Substitutions in an antibody Fv modelled against ThiS

The target is the thiamine biosynthesis protein ThiS.

Target sequence: MKLKLNGNDIDVKAKTIEELLKELDINPQRVVVEVNLEIIKRDRFADYKIKEGDSIEIVNFVGGG

Starting Fv, numbered sequentially along each chain: VH: QVQLVQSGAEVKKPGASVKVSCKASGYTFDKYLMNWMRQAPGQGLEWMGWITTSDGPTKYADKFQGRVTFTLDTSISTAYMELSRLRSDDTAVYYCARARSLRMPFDYWGQGTLVTVSS VL: DVVMTQSPLSLPVTLGQPASISCRSSQSLVNKNGDTRLHWYLQKPGQSPQLLIYKVSNRFSGVPDRFSGSGSGTDFTLKISRVEAEDVGVYYCMQALEFPYTFGQGTKLEIK

Folding the sequences together gives this model.
């Protein structure tokens, strides 16, 4: 499916936020995830279904930026 | 009506700590971030960081890392900013401000809390 | 850090005349999809800042239409078509693309 990630178009196989983070090799304990201007709690990553055309922000909060 | 009401002015000595509260009302507290800014007298605005109100991750500006801590008490819709090892150049008005989401503007601000650090 | 530079820093304006405030960033604020995270605030005397314009050109709720924003890339402008007495204060631009979020130095608008 096609998504916008941090302002860039990407194509992914993932169907959930957890799968997306794994596909991108991102540690879920180090990021805040926002889908369509909604911050998604970490305990929802496994069951939050992403959709074609979703706008996703992934922000690392560990370290400088 | 959205309101952010901050705790009152504080006078501190160098080396002390201060904790400023920001009580929110008129909106769903856990749907927004809380940001903290400061403004030294006669100076511009400086972003200190944010805290997510939904699950508590924080981001601090590098210059405050190690001295600042953001916390929440969600049962009373209140955010806190604690700044330690105060020095005279920490004298400023401290503001809380909410944002709808990451990288969105600060649409409502608290009234500000003057913290004066003097020996 | 992204440096935000405002000009002028002091802006005396005759009541009823237009005003223009420039904001320049040290790097482009445009995402590839045109989402430019540049915001404007007004701090009236003795008050906390208030949001005026978000994402370059969108007026926040309750902001009069005499305020407008424009620009792209590194160069942004806030315009007031006809300055009123209530417009006195310090105007700040802010970028929210990169951490830390950074403000311009402020532009103090006064009625002369």
């Amino acid at each position: 499916m096609k998504l916008k990630l941090n302002g860039n178009d990407i194509d992914v196989k993932a169907k959930t936020i957890e799968e997306l983070l794994k596909e991108l090799d991102i540690n879920p304990q180090r990021v805040v995830v926002e889908v369509n201007l909604e911050i998604i709690k970490r305990d929802r990553f496994a069951d939050y279904k992403i959709k074609e055309g979703d706008s996703i922000e992934i922000v690392n909060f560990v370290g400088g930026g | 009506q959205v309101q952010l009401v901050q705790s009152g002015a504080e006078v501190k000595k160098p080396g002390a700590s201060v904790k400023v509260s920001c009580k929110a009302s008129g909106y769903t507290f856990d749907k927004y971030l809380m940001n903290w800014m400061r403004q030294a007298p006669g100076q511009g605005l400086e972003w200190m960081g944010w805290i997510t109100t939904s699950d508590g991750p924080t981001k601090y500006a590098d210059k405050f890392q190690g001295r600042v801590t953001f916390t929440l008490d969600t049962s009373i819709s209140t955010a806190y900013m604690e700044l330690s090892r105060l020095r005279s150049d920490d004298t400023a008005v401290y503001y809380c401000a909410r944002a709808r989401s990451l990288r969105m503007p600060f649409d409502y601000w608290g009234q500000g809390t003057l913290v004066t650090v003097s020996s | 850090d992204v440096v935000m530079t405002q000009s002028p820093l002091s802006l005396p304006v005759t009541l009823g005349q237009p005003a223009s405030i420039s904001c320049r960033s040290s790097q482009s604020l445009v995402n590839k999809n045109g989402d430019t995270r540049l915001h404007w605030y007004l701090q009236k005397p003795g008050q906390s800042p208030q949001l005026l314009i978000y994402k370059v050109s969108n007026r926040f709720s309750g902001v009069p239409d005499r305020f407008s924003g424009s620009g792209s890339g590194t160069d942004f402008t806030l315009k007031i078509s006809r300055v009123e007495a209530e417009d006195v204060g310090v105007y700040y631009c802010m970028q929210a693309l990169e951490f830390p979020y950074t403000f311009g130095q402020g532009t103090k608008l006064e009625i002369k």

All structures and outcomes here are computational predictions of the interface, with no measurement behind them.

1. The first candidate combines VH S54R and P57L, and predicted affinity is about level with the starting Fv, which remains the template. R54 keeps the serine's contact with target K41 and adds a salt bridge to target E38. L57 lies against target V32 and F61, as the proline does. The new charge pair brings no net gain, perhaps because water competes for it.

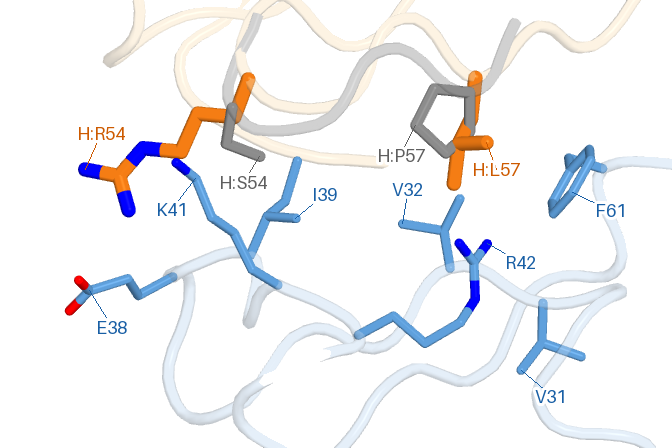
VH S54R and P57L near target V32, E38, K41 and F61, with old side chains gray, new ones orange and target residues blue. Each close-up shows one of several predicted models, with close polar atoms joined by dashes; the text counts only contacts that most of the models share.

2. VH S101R with VL N31P is predicted to be severely damaging. In the template, VH S101 rests against target L37 and VL N31 grazes target G7, but the candidate cannot be placed reliably on ThiS. Arginine may crowd the serine's site, or proline may distort CDR-L1.

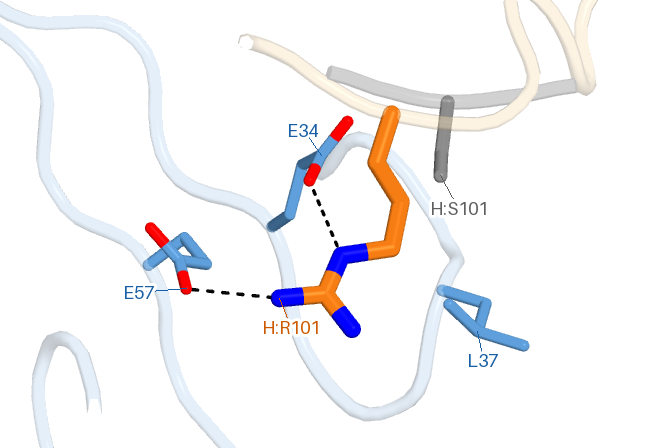
VH S101R near target E34, L37 and E57.

3. The pair VH T52L and P57I is predicted to be tolerated without clear benefit, and is not adopted. L52 extends the threonine's contact with target V32 to include I39. However, I57 touches only target F61, and VH W50 also loses target V32. Hydrophobic packing seems to be redistributed rather than strengthened.

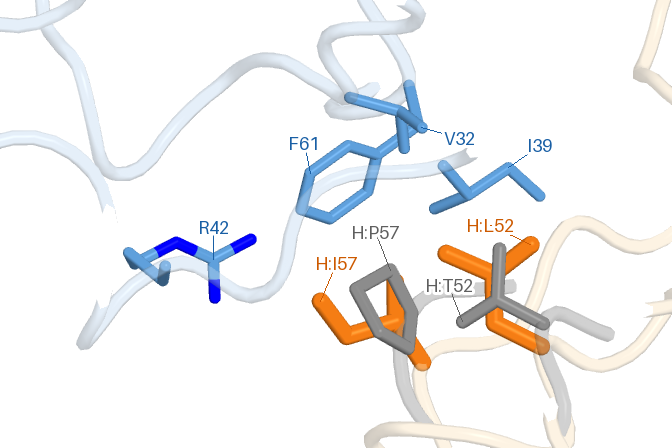
VH T52L and P57I beside target V32, I39, R42 and F61.

4. With VH D55E and P57I, predicted affinity increases, and this candidate becomes the template. E55 preserves the aspartate's hydrogen bond to the backbone of target R42, adds a salt bridge to that residue and leans on target K41. I57 covers target V32 and F61 and now reaches R42 too. Glutamate's extra methylene plausibly brings its charge within range of the arginine, although neither substitution is tested alone.

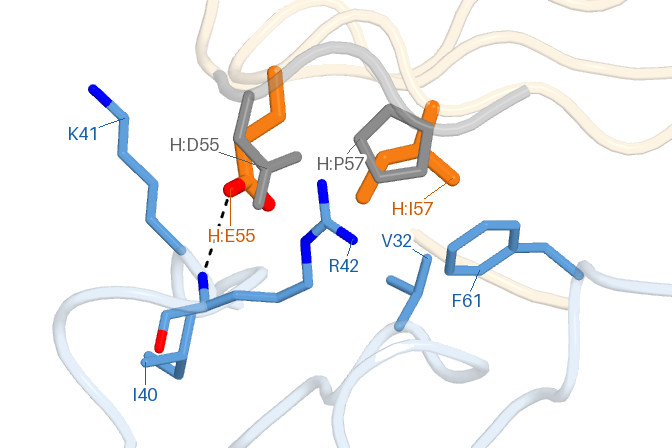
VH D55E and P57I among target V32, K41, R42 and F61.

5. The candidate carrying VH K59H and VL K32H comes out behind in the prediction. VH K59 lies along target F61 and hydrogen-bonds to the G63 backbone, whereas histidine bonds to the F61 backbone instead. VL H32 gives up the lysine's packing against target G7 and only brushes N6 and N8. Elsewhere, VH T52 loses target V32, and VH S101 loses its hydrogen bond to target E34 and its packing against L37. Gains, including a salt bridge from VH K31 to target E38, apparently do not compensate.

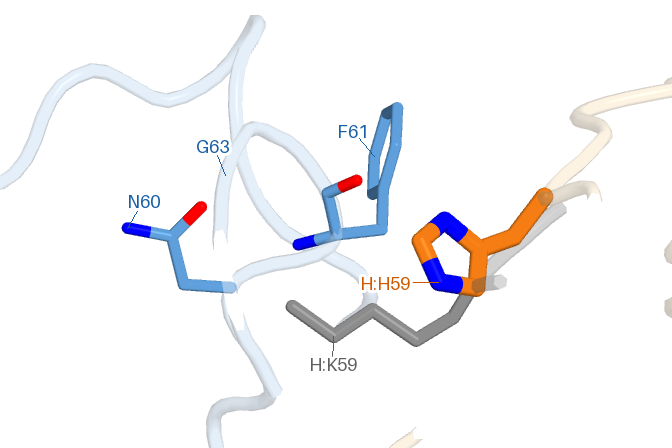
VH K59H near target N60, F61 and G63.

6. For VH E55W and S101R together with VL K32Y, the predicted effect is strongly negative. No dependable binding mode emerges, so only the old contacts offer clues. Tryptophan cannot reproduce the salt bridge from VH E55 to target R42, and arginine replaces a small serine that hydrogen-bonds to target E34. The tyrosine may also fit poorly where VL K32 meets target G7.

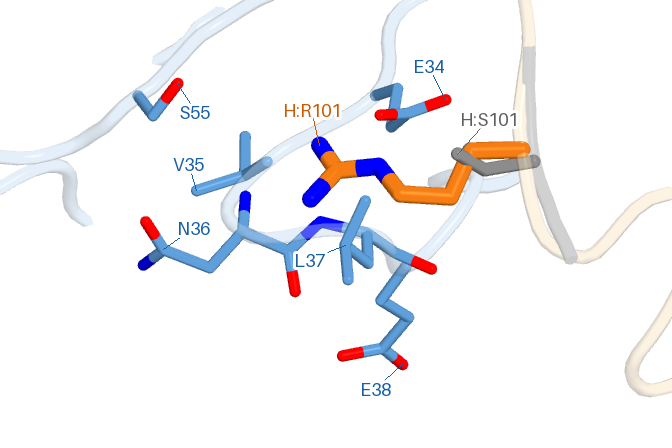
VH S101R laid onto the template's pose, near target E34, L37 and E38.

7. Predicted affinity decreases with VH L33F and R100D. F33 meets target I39 just as leucine does. R100 lies against target L37 and hydrogen-bonds to its backbone, while the short aspartate scarcely reaches it. VH T52 loses target V32, and VH S101 loses its hydrogen bond to target E34. An added carboxylate may also be unwelcome near target E34 and E38.

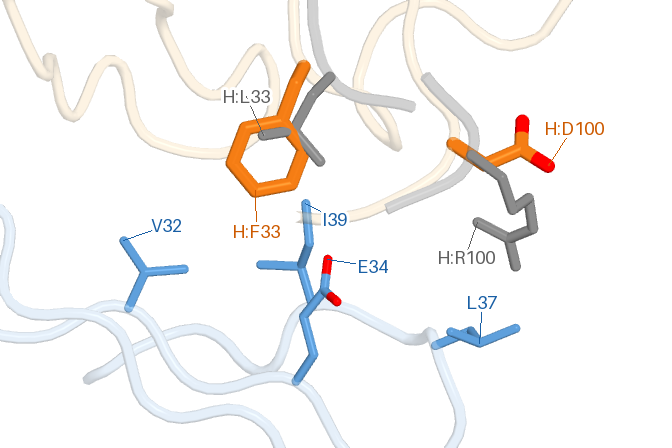
VH L33F and R100D beside target V32, E34, L37 and I39.

8. Combining VH R103F with VL N31Y is computed to be favorable, and both substitutions enter the template. VH F103 trades the arginine's salt bridge to target E57 for nonpolar contact with V59. VL N31 has no persistent partner, but tyrosine lies across target N6, G7 and E57, hydrogen-bonding to E57 and the N6 backbone. The salt bridge from VL R37 to target E57 also disappears, as do the VH T52 contact with target V32 and the VH S101 hydrogen bond to target E34. Aromatic packing and the new hydrogen bonds appear to outweigh these losses.

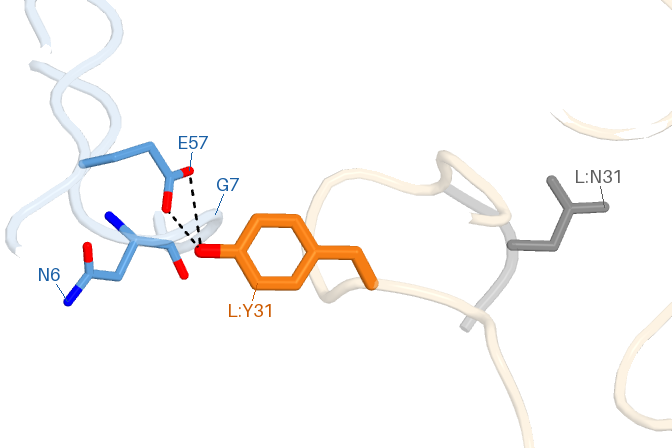
VL N31Y near target N6, G7 and E57, with the previous binder laid onto the candidate's pose.

9. VL V30L, V56A and Y101F are jointly predicted to be advantageous and are carried forward in the template. None of these positions contacts ThiS consistently, before or after, so the contacts do not explain the result. An indirect effect on loop shape is possible, since VL L30 adjoins Y31.

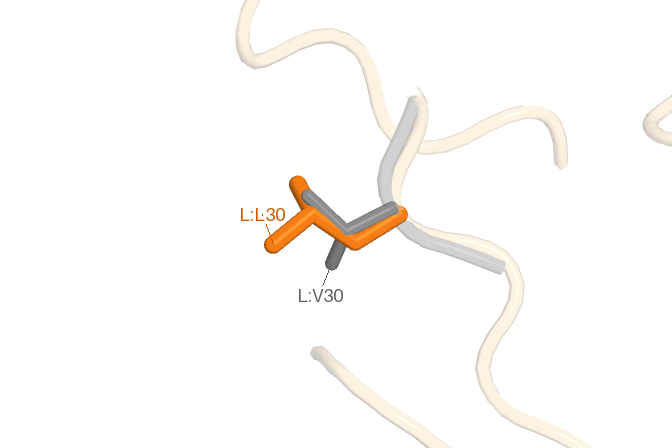
VL V30L, with no target residue close enough to be drawn.

10. With VH I57A and VL L97Y, predicted affinity decreases sharply. VH I57 spans target V32, R42 and F61, whereas alanine reaches only F61. VH K59 also loses its hydrogen bond to target G63, although VH T52 regains target V32 and VH R100 bonds to the target L37 backbone. Poorer filling at VH 57 is a likely cause. VL 97 makes no lasting contact in either form, but could act indirectly.

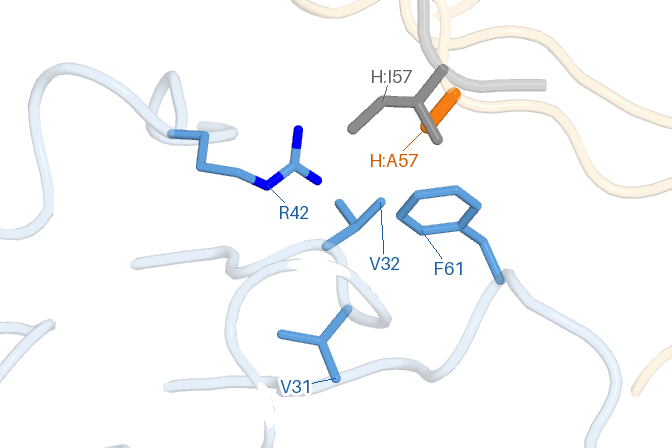
VH I57A among target V31, V32, R42 and F61.

11. VH S101F plus VL Y31F comes out far behind in the prediction. The complex has no trustworthy arrangement. Phenylalanine at VL 31 keeps the ring but lacks the hydroxyl for hydrogen bonding to target N6 and E57. At VH 101 it adds considerable bulk beside target L37, so either substitution could be responsible.

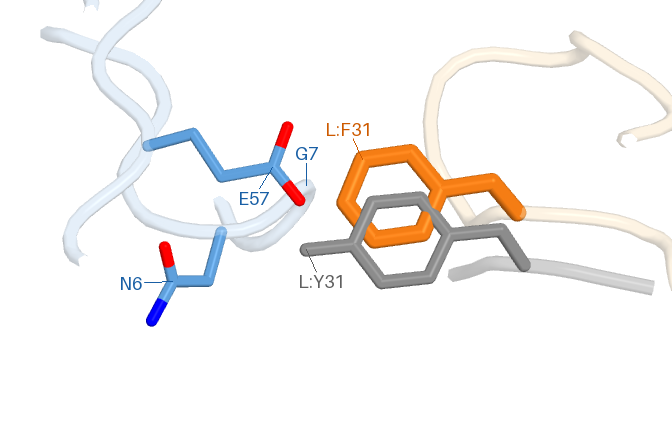
VL Y31F beside target N6, G7 and E57.

12. The reversion VL Y31N, paired with VL K32Q, is computed to be unfavorable. Asparagine only skims target N6, G7 and E57, without the tyrosine's hydrogen bonds. Q32 exchanges packing against target G7 for a hydrogen bond to N8. VH S101 gains hydrogen bonds to target E34 and L37, and VH L102 reaches target I39, while VH K59 releases target G63. The result is consistent with an important role for the tyrosine.

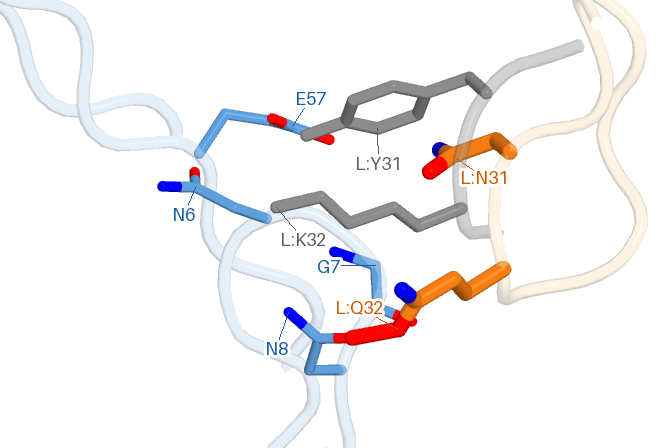
VL Y31N and K32Q near target N6, G7, N8 and E57.

13. The predicted effect of VH L33Y, W50F and K59I is strongly negative. In the template, L33 lightly touches target I39, W50 sits against target V32 and K59 bonds to the target G63 backbone. The candidate's placement is too uncertain to assign contacts. Isoleucine's side chain cannot donate the lysine's hydrogen bond, and the two new rings may alter the fit around target V32 and I39.

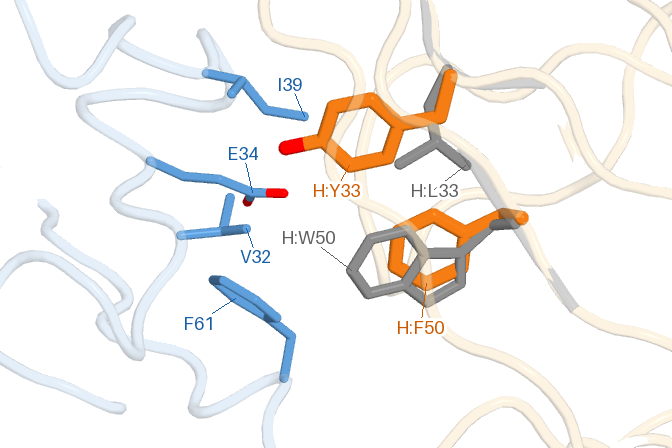
VH L33Y and W50F laid onto the template's pose, near target V32, E34, I39 and F61.

14. VH R100Y and S101V with VL Y31T are predicted to be highly damaging. Again, no reliable complex is obtained. Threonine is probably too short to replace tyrosine across target N6, G7 and E57. VH R100 has only marginal contact in this template, but a ring there and a branched valine next to it may disturb CDR-H3 near target L37.

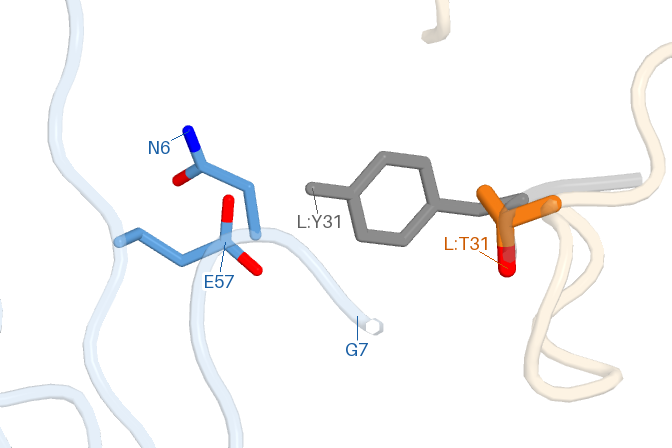
VL Y31T laid onto the template's pose, near target N6, G7 and E57.

15. VH I57L with VL D35E leaves predicted affinity essentially unchanged, and the template stands. Leucine meets target V32, R42 and F61 as isoleucine does, suggesting that either shape suits the site. VL 35 has no regular target contact with either side chain. The hydrogen bond from VH K59 to target G63 is lost without evident cost.

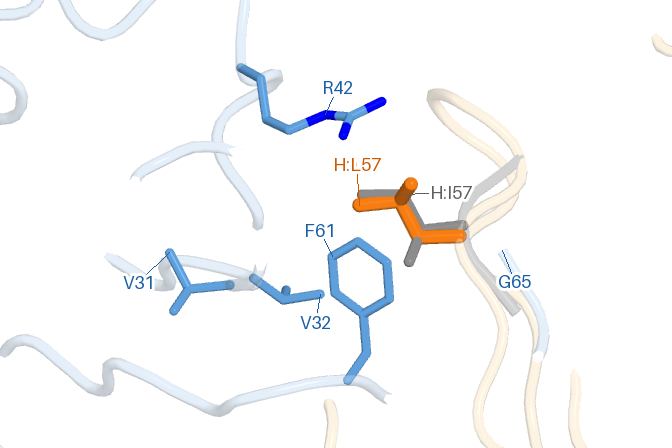
VH I57L among target V32, R42, F61 and G65.

The best design overall is candidate 9, which comes out far ahead of the starting Fv in the prediction and has a confidently modelled interface. It carries VH D55E, P57I and R103F, and VL V30L, N31Y, V56A and Y101F.

Final Fv: VH: QVQLVQSGAEVKKPGASVKVSCKASGYTFDKYLMNWMRQAPGQGLEWMGWITTSEGITKYADKFQGRVTFTLDTSISTAYMELSRLRSDDTAVYYCARARSLFMPFDYWGQGTLVTVSS VL: DVVMTQSPLSLPVTLGQPASISCRSSQSLLYKNGDTRLHWYLQKPGQSPQLLIYKASNRFSGVPDRFSGSGSGTDFTLKISRVEAEDVGVYYCMQALEFPFTFGQGTKLEIK

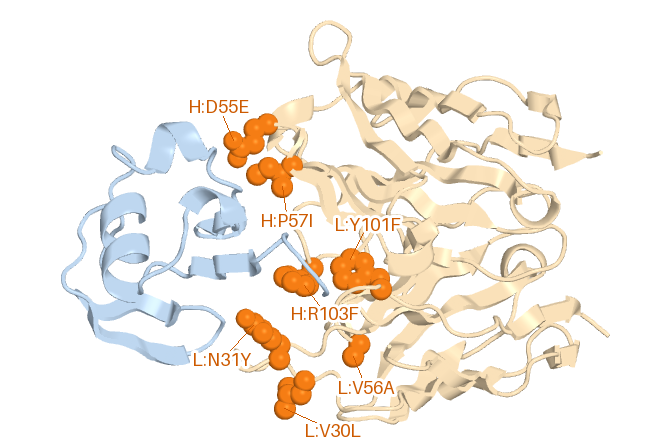
The whole final complex, with ThiS pale blue, the Fv pale orange and side chains that differ from the start as orange spheres.

The predictions favor a binder that covers the nonpolar residues of ThiS and adds well-placed polar contacts. In CDR-H2, this means glutamate at VH 55 for target R42, isoleucine or leucine at VH 57 for target V32, R42 and F61, and the retained VH W50 against target V32. In CDR-H3, the favored design keeps a small serine at VH 101 beside target L37 and a backbone hydrogen bond from VH L102 to target E34. Hydrophobic VH L102, VH F103 and VL F99 surround target V59, while tyrosine at VL 31 offers both a ring and a hydroxyl to target N6, G7 and E57.

The predictions disfavor candidates that enlarge VH S101, shrink VH 57 to alanine, replace VL Y31 or VH K59, or put aspartate at VH 100, although each of these is seen only alongside other substitutions. Extra salt bridges to target E38 come with no overall predicted gain, and those to target E57 appear dispensable when aromatic contacts take their place.